# Fitting a helical minibinder to small archaeal modifier protein 2

How do you cover a patch of exposed aliphatic side chains when basic residues and polar backbone groups lie right beside it? That was the problem posed by the strands and loops of this site on small archaeal modifier protein 2 from Haloferax volcanii.

Target sequence: MNVTVEVVGEETSEVAVDDDGTYADLVRAVDLSPHEVTVLVDGRPVPEDQSVEVDRVKVLRLIKGG

Starting 89-residue minibinder: DNYVSPATEDALDNAIFLFMQADILVNGDFGEEDAPKLRDLLDLTQEAINAVEAAIAEEKEDTAYLQLVKFIVRGMKMTVRRYRRFLAQ

Computed backbone of the complex, before any changes:
């Protein structure tokens, strides 16, 4: 499935994930760590280990490197 | 099941929204003219974060989702401090 991933304040990408892919898989696909971000679905945080059931998410970086 | 009280959820939504506005401003083409705006956003974000912490203190059940909320709050606080230091240089 294709998911629109908007990294807040940065880039928006289209990411392909397996049908049983998790939000953590989406985060890794855009070269970010699930430990540094939160994934938002309709403005609400979702646990990273849940299966992706939407076609658009925002990724908010909580920990800034530089 | 993703549960925290409505009070915590509402406070967190507000804090995330304000944090995102600050984040977008900093990550854009940030200039000296944006500094007062960022300062105001960081002040509002800190107030919103304080409200989340107050709501968390009233939670009766320590759910996995509450732990996620606490993780998010901690991250936002660290980054608010980083952006305040950025403004001070």
């Amino acid at each position: 499935m294709n998911v629109t991933v908007e990294v807040v304040g940065e880039e928006t990408s289209e990411v392909a994930v397996d049908d049983d892919g998790t939000y953590a898989d989406l985060v890794r696909a855009v070269d970010l760590s699930p430990h540094e971000v939160t994934v938002l679905v309709d403005g609400r945080p979702v646990p990273e280990d849940q299966s992706v059931e939407v076609d658009r998410v925002k990724v908010l970086r909580l920990i800034k490197g530089g | 099941d993703n549960y925290v009280s409505p009070a915590t959820e509402d406070a967190l939504d507000n804090a995330i929204f304000l944090f995102m506005q600050a984040d977008i401003l900093v990550n854009g083409d940030f200039g000296e003219e944006d500094a007062p705006k960022l300062r105001d956003l960081l002040d509002l974000t800190q107030e919103a974060i304080n409200a989340v912490e107050a709501a968390i203190a009233e939670e009766k059940e320590d759910t996995a989702y509450l732990q996620l909320v606490k993780f998010i709050v901690r991250g936002m606080k660290m980054t608010v401090r980083r952006y305040r230091r950025f403004l001070a240089q």

All structures and binding effects described here were computed, and none was measured. Each step mutated the best binder so far, called the template.

## Step 1: N2I, E9Q, M78R

Binder Asn2, in a loop, touched target Pro47 and hydrogen-bonded to Gln50. Glu9 on binder helix 1 formed a salt bridge with target Arg44, while Met78 on helix 3 had no steady partner. The predicted verdict was essentially unchanged binding, so the template stayed. Ile2 only grazed the target, Gln9 still lay against target Arg44, and Arg78 made no lasting contact. The lost polar bonds seemed dispensable in this combination.

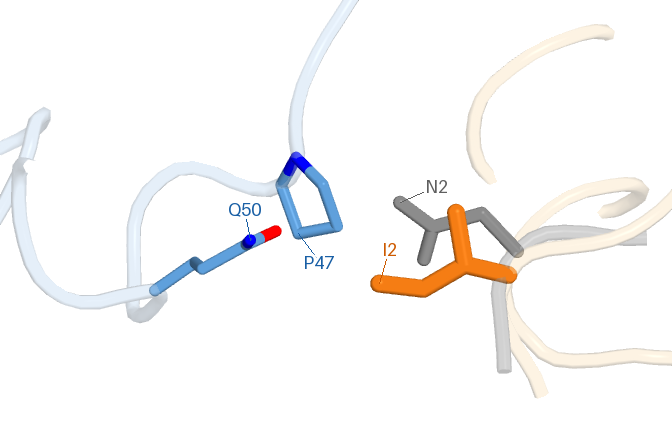
N2I beside target Pro47 and Gln50, with the old side chain gray, the new one orange and target residues blue. Only one of the repeated predictions is pictured each time, with dashes for its possible hydrogen bonds; the text counts only contacts that most of the models share.

## Step 2: E9Q, I24T, I72Q

Binder Glu9 paired with target Arg44, Ile24 on helix 1 touched target Val8, and Ile72 on helix 3 sat among target Thr38, Pro45 and Leu62. After these mutations, the modelled binder held on more loosely than the template. Its pose changed: Gln9 left Arg44, Thr24 disengaged, and Gln72 hydrogen-bonded to the target backbone at Arg61 and Ile63. An amide may have suited the old, largely nonpolar site poorly, though no mutation was isolated.

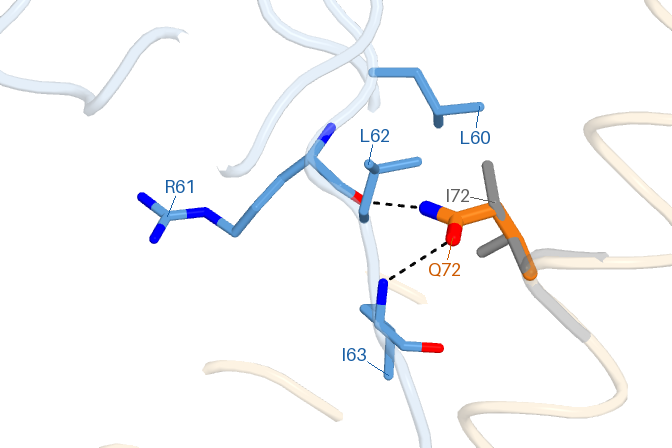
I72Q with target Leu60, Arg61, Leu62 and Ile63, the template binder overlaid on the variant.

## Step 3: E9M, D43E, G75R

Binder Glu9 bridged to target Arg44, Asp43 on helix 2 had no steady contact, and Gly75 on helix 3 grazed target Leu62 and Ile63. This variant was predicted to be a weaker binder. Met9 stayed against Arg44, Glu43 remained unengaged, and Arg75 pressed on Leu62 and Ile63, while binder Ile16 lost target Pro45. Added bulk at position 75 was one possible cause.

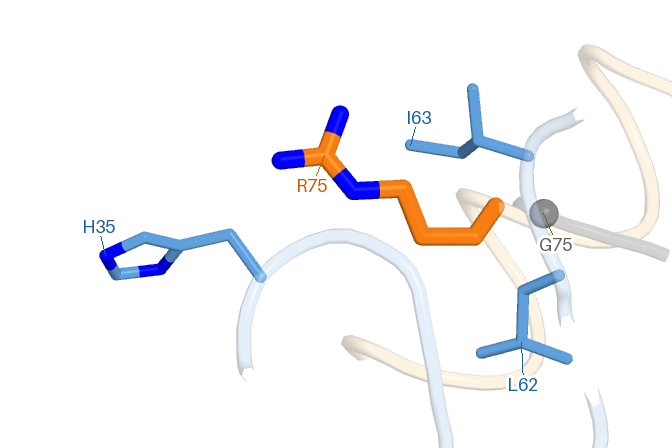
G75R with target His35, Leu62 and Ile63.

## Step 4: D13L

Asp13 on binder helix 1 only brushed target Gly43. The modelled D13L complex bound far less tightly than the template's. The pose changed, and Leu13 found no steady partner. The aspartate's faint contact did not explain so large a loss.

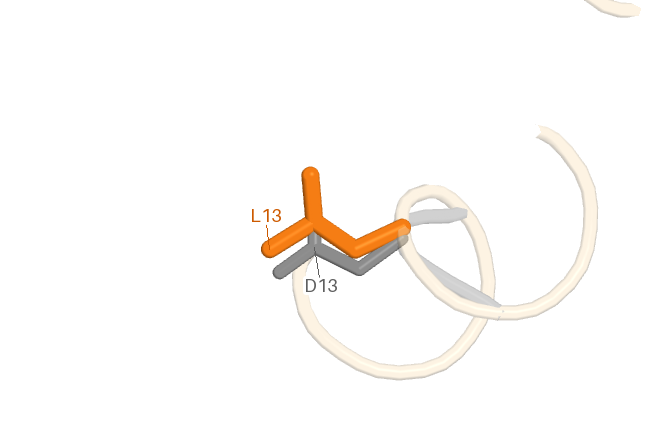
D13L, with the two binders overlaid.

## Step 5: E9M, M20E, D23L

On binder helix 1, Glu9 and Asp23 formed salt bridges with target Arg44 and Lys64 respectively, and Met20 covered target Val8 and Leu60. The variant was expected to bind more strongly, and it became the template.

Met9 rested on Arg44, Glu20 kept its neighbours and added a salt bridge to target Lys58, and Leu23 reached Val8. Binder Phe19 also gained target Leu62, and binder Thr79 bonded to the backbone of target Ile63. Broader nonpolar contact may have outweighed the lost ion pairs, but no single mutation could be credited.

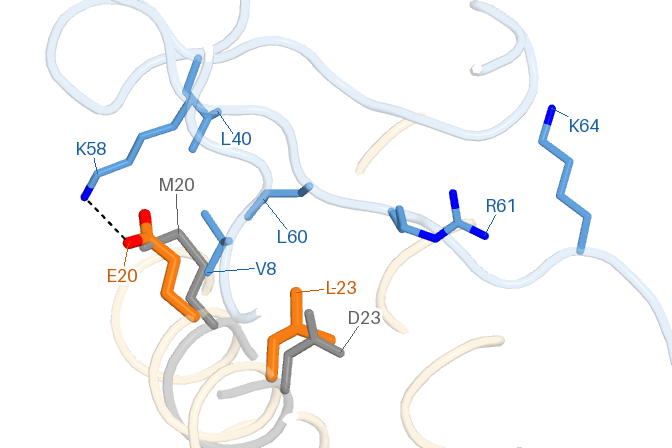
M20E and D23L with target Val8, Leu40, Lys58, Leu60, Arg61 and Lys64.

## Step 6: E20M

This reversion removed binder Glu20, which touched target Val8 and Leu60 and paired with Lys58. The computed verdict was slightly improved binding, and the variant became the template, retaining E9M and D23L.

Met20 covered Val8 and Leu60 without the salt bridge. Binder Ile16 regained target Pro45, and binder Phe71 regained target His35 and Leu62, although some contacts from step 5 lapsed. Desolvating a carboxylate between aliphatic residues probably cost a little more than the ion pair repaid.

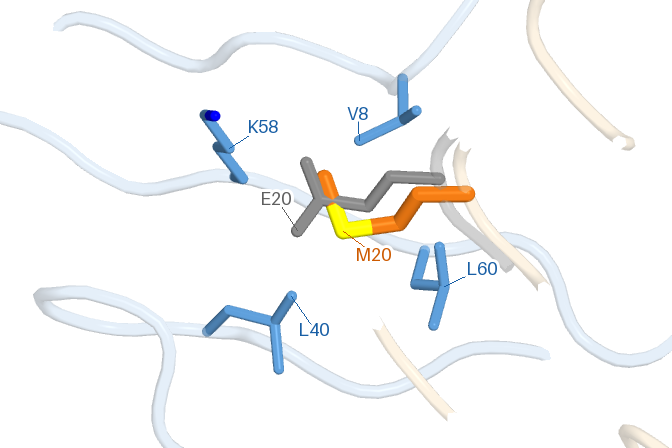
E20M with target Val8, Leu40, Lys58 and Leu60.

## Step 7: I16M

Ile16 on binder helix 1 lay against target Leu40 and Pro45. After I16M, the binder was predicted to hold on more tightly, and the mutation was carried forward. Met16 kept both partners and reached target Leu60. Binder Phe19 regained target Leu62, while binder Leu12, Leu23 and Asn27 lost contacts. The longer, unbranched methionine likely spanned the hydrophobic patch better than isoleucine.

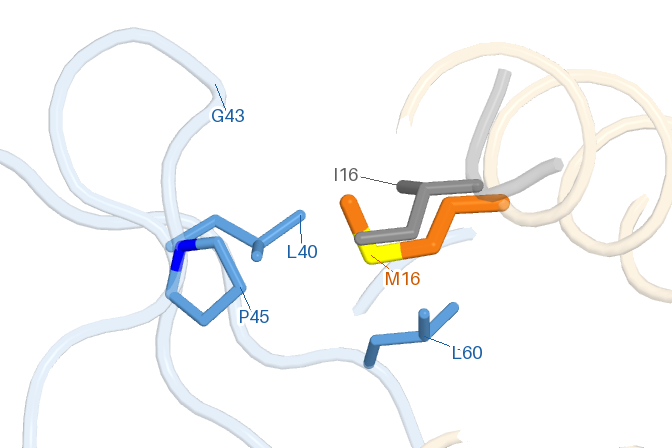
I16M with target Leu40, Gly43, Pro45 and Leu60.

## Step 8: D13E, I24V, R82W

Binder Asp13 now formed a salt bridge with target Arg44, Ile24 touched target Val8, and Arg82 on helix 3 grazed target Lys64. This variant was a weaker binder in the prediction. Glu13 kept the bridge and Trp82 lay on target Lys64 and Gly65, but Val24 scarcely reached Val8. Binder Phe19, Phe71 and Met78 also lost contacts, which may have outweighed the gains.

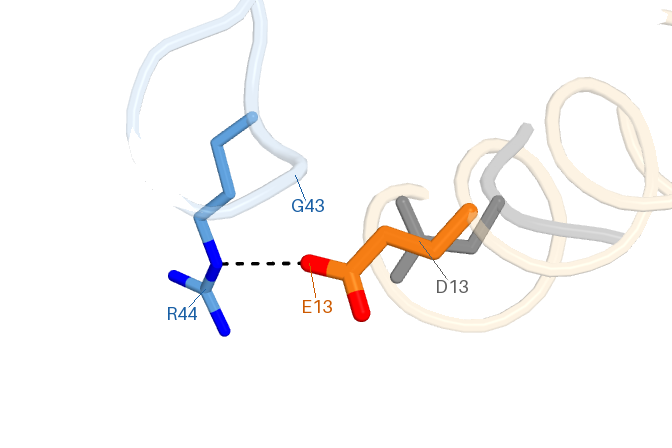
D13E with target Gly43 and Arg44.

## Step 9: L23N

Binder Leu23 only skimmed target Leu60 and Arg61. The modelled L23N complex bound about as tightly as the template's, and leucine stayed. Asn23 hydrogen-bonded to the Arg61 backbone, perhaps just repaying the cost of displacing water.

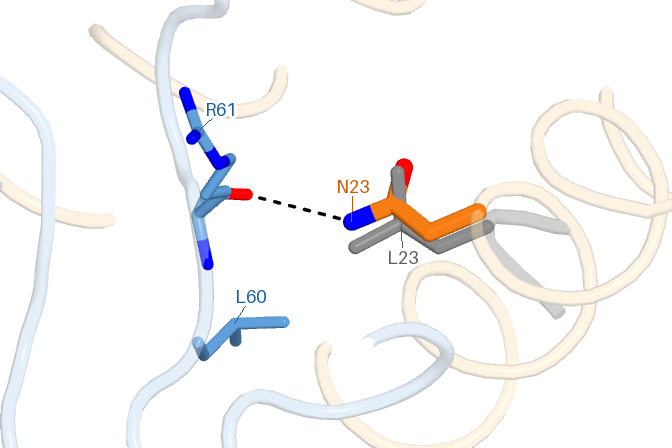
L23N with target Leu60 and Arg61.

## Step 10: D13L

In this template, binder Asp13 was paired with target Arg44. The D13L variant was expected to show far weaker binding. No reliable pose emerged. Losing the salt bridge may have contributed, but leucine had also fared badly in step 4 without one, suggesting a broader preference for a polar or acidic residue here.

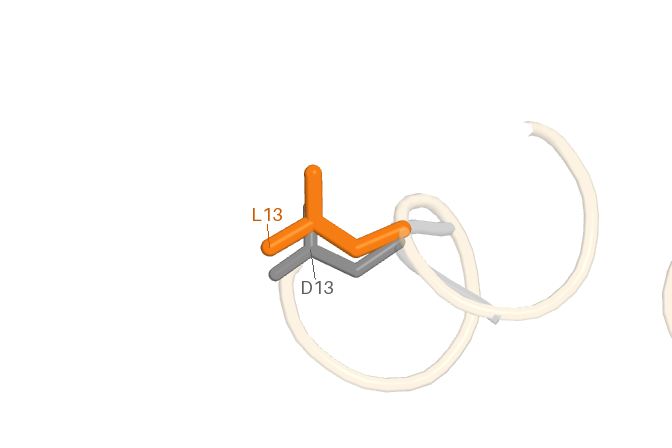
D13L, with the template binder superimposed on the variant.

## Step 11: Y65K

Tyr65 on binder helix 3 rested on target Pro45 and hydrogen-bonded to its backbone. The predicted verdict on Y65K was greatly reduced binding. The binder could not be placed with confidence. Flexible, charged lysine presumably could not replace a rigid ring that both packed and positioned a hydrogen bond.

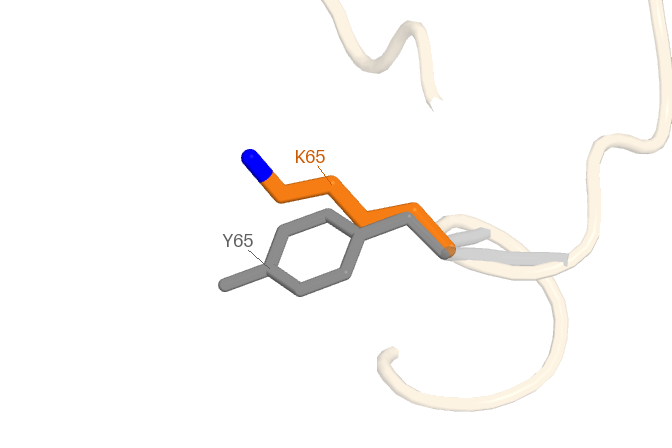
Y65K, with the two binders overlaid.

## Step 12: A15L, M16I, A35I

Binder Ala15 on helix 1 and Ala35 on helix 2 had no steady partners, while Met16 spanned target Leu40, Pro45 and Leu60. After these mutations, the modelled binder held on about as tightly as the template, which stayed. Leu15 and Ile35 remained unengaged, and Ile16 lost Leu60. Binder Leu12, Leu23 and Asn27 regained contacts. Given step 7, the alanine replacements may have compensated indirectly, but the contacts did not show how.

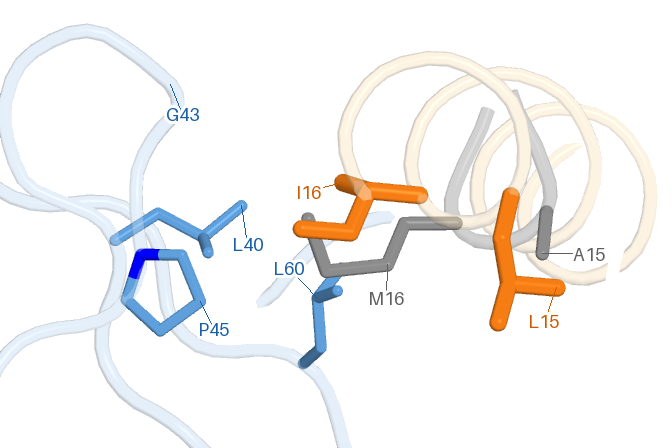
M16I and A15L with target Leu40, Gly43, Pro45 and Leu60.

## Step 13: M78R

Binder Met78 now leaned on target Ile63. M78R was predicted to be a far weaker binder. It gave no dependable pose. Arginine had been tolerated in step 1, alongside other mutations and when Met78 was unengaged, so the charge may have mattered only once this position had a nonpolar partner.

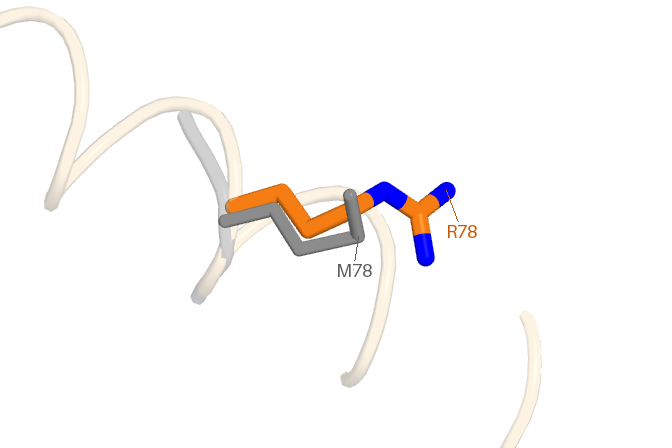
M78R, with the two binders superimposed.

## Step 14: G75F

Binder Gly75 lightly touched target Leu62 and Ile63. The modelled G75F complex bound far less tightly than the template's. Its arrangement was uncertain. Together with step 3, this suggested that glycine let helix 3 approach closely, leaving little room for bulk.

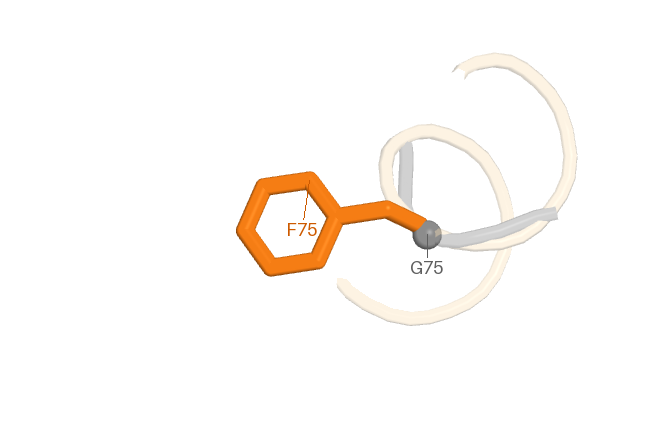
G75F, with the template binder overlaid on the variant.

## Step 15: M16I, M20E, M78R

Binder Met16 covered target Leu40, Pro45 and Leu60, Met20 covered target Val8 and Leu60, and Met78 touched target Ile63. The variant was expected to bind more weakly than the template. Ile16 kept only Leu40, and Glu20 lost Leu60 while bridging to target Lys58. Arg78 bonded to the Ile63 backbone and lay along target Lys64 and Gly65. The new polar bonds apparently did not replace the lost packing.

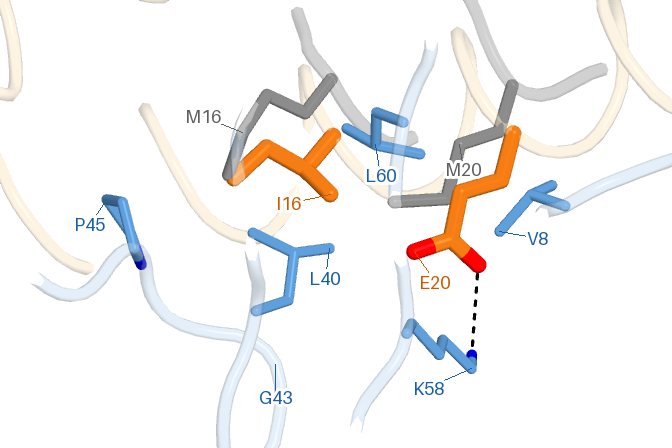
M16I and M20E with target Val8, Leu40, Gly43, Pro45, Lys58 and Leu60.

## Step 16: M9R, Y65L, I72T

Binder Met9 lay on target Arg44, Tyr65 held target Pro45, and Ile72 contacted target Thr38, Pro45 and Leu62. The computed verdict was greatly reduced binding. No trustworthy pose was found. Repulsion from Arg44, loss of the tyrosine's hydrogen bond and a smaller, more polar residue 72 were all plausible causes.

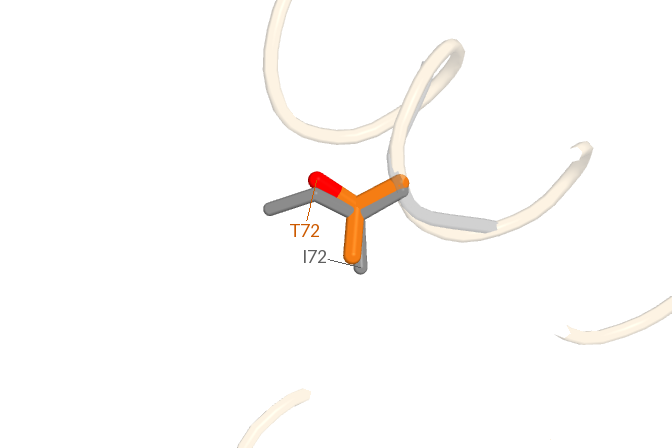
I72T, with the two binders overlaid.

## Step 17: F19V

Phe19 on binder helix 1 lay across target Leu60 and Leu62. After F19V, the binder was predicted to hold on far more loosely. Val19 hardly reached Leu62, binder Met16 lost Leu60, and binder Phe71 lost target His35 and Leu62. The ring probably helped seat both helices.

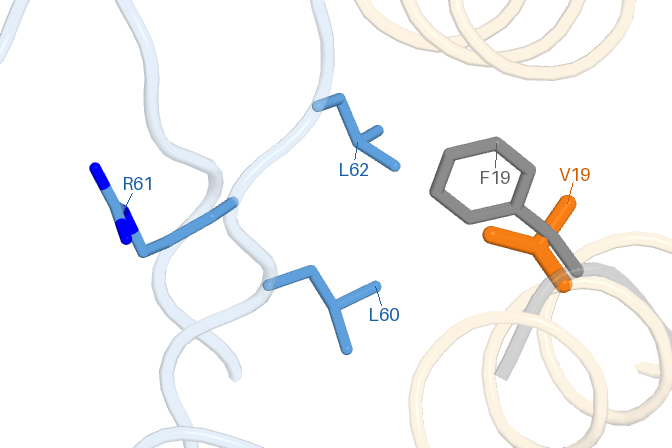
F19V with target Leu60, Arg61 and Leu62.

## The overall best design

The best design came from step 7 and carried E9M, I16M and D23L. It was predicted to bind far better than the start, with a confidently modelled interface.

Final sequence: DNYVSPATMDALDNAMFLFMQALILVNGDFGEEDAPKLRDLLDLTQEAINAVEAAIAEEKEDTAYLQLVKFIVRGMKMTVRRYRRFLAQ

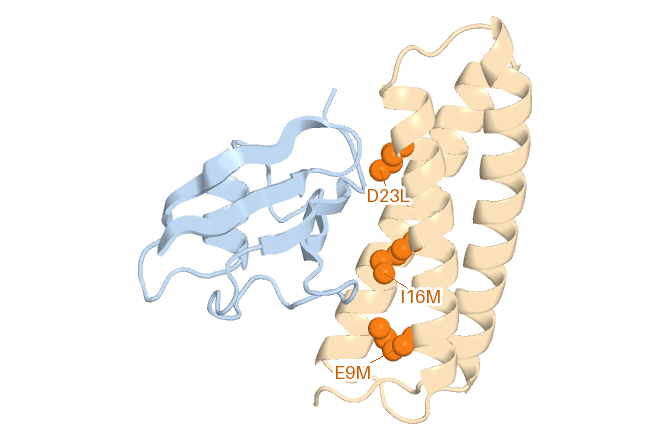
The final complex, with the target pale blue, the binder pale orange and the E9M, I16M and D23L side chains as orange spheres.

## What this target wanted

On binder helix 1, the predictions favored long or aromatic nonpolar side chains, with Met16, Phe19, Met20 and Ile24 together covering target Val8, Leu40, Pro45, Leu60 and Leu62. Binder Asp13 and Met9 met target Arg44. On helix 3, they favored keeping Tyr65, Leu68, Phe71, Ile72 and Met78 over the target surface around His35, Pro45, Leu62 and Ile63, with binder Tyr65 and Thr79 hydrogen-bonding to the target backbone.

Binder position 23 accepted leucine or asparagine. The predictions disfavored leucine at 13, valine at 19, lysine at 65, bulk at 75 and arginine at an engaged position 78. Polar residues at 72 also looked risky, though they were tested only alongside other mutations. Overall, the predictions favored preserving hydrophobic packing over adding salt bridges.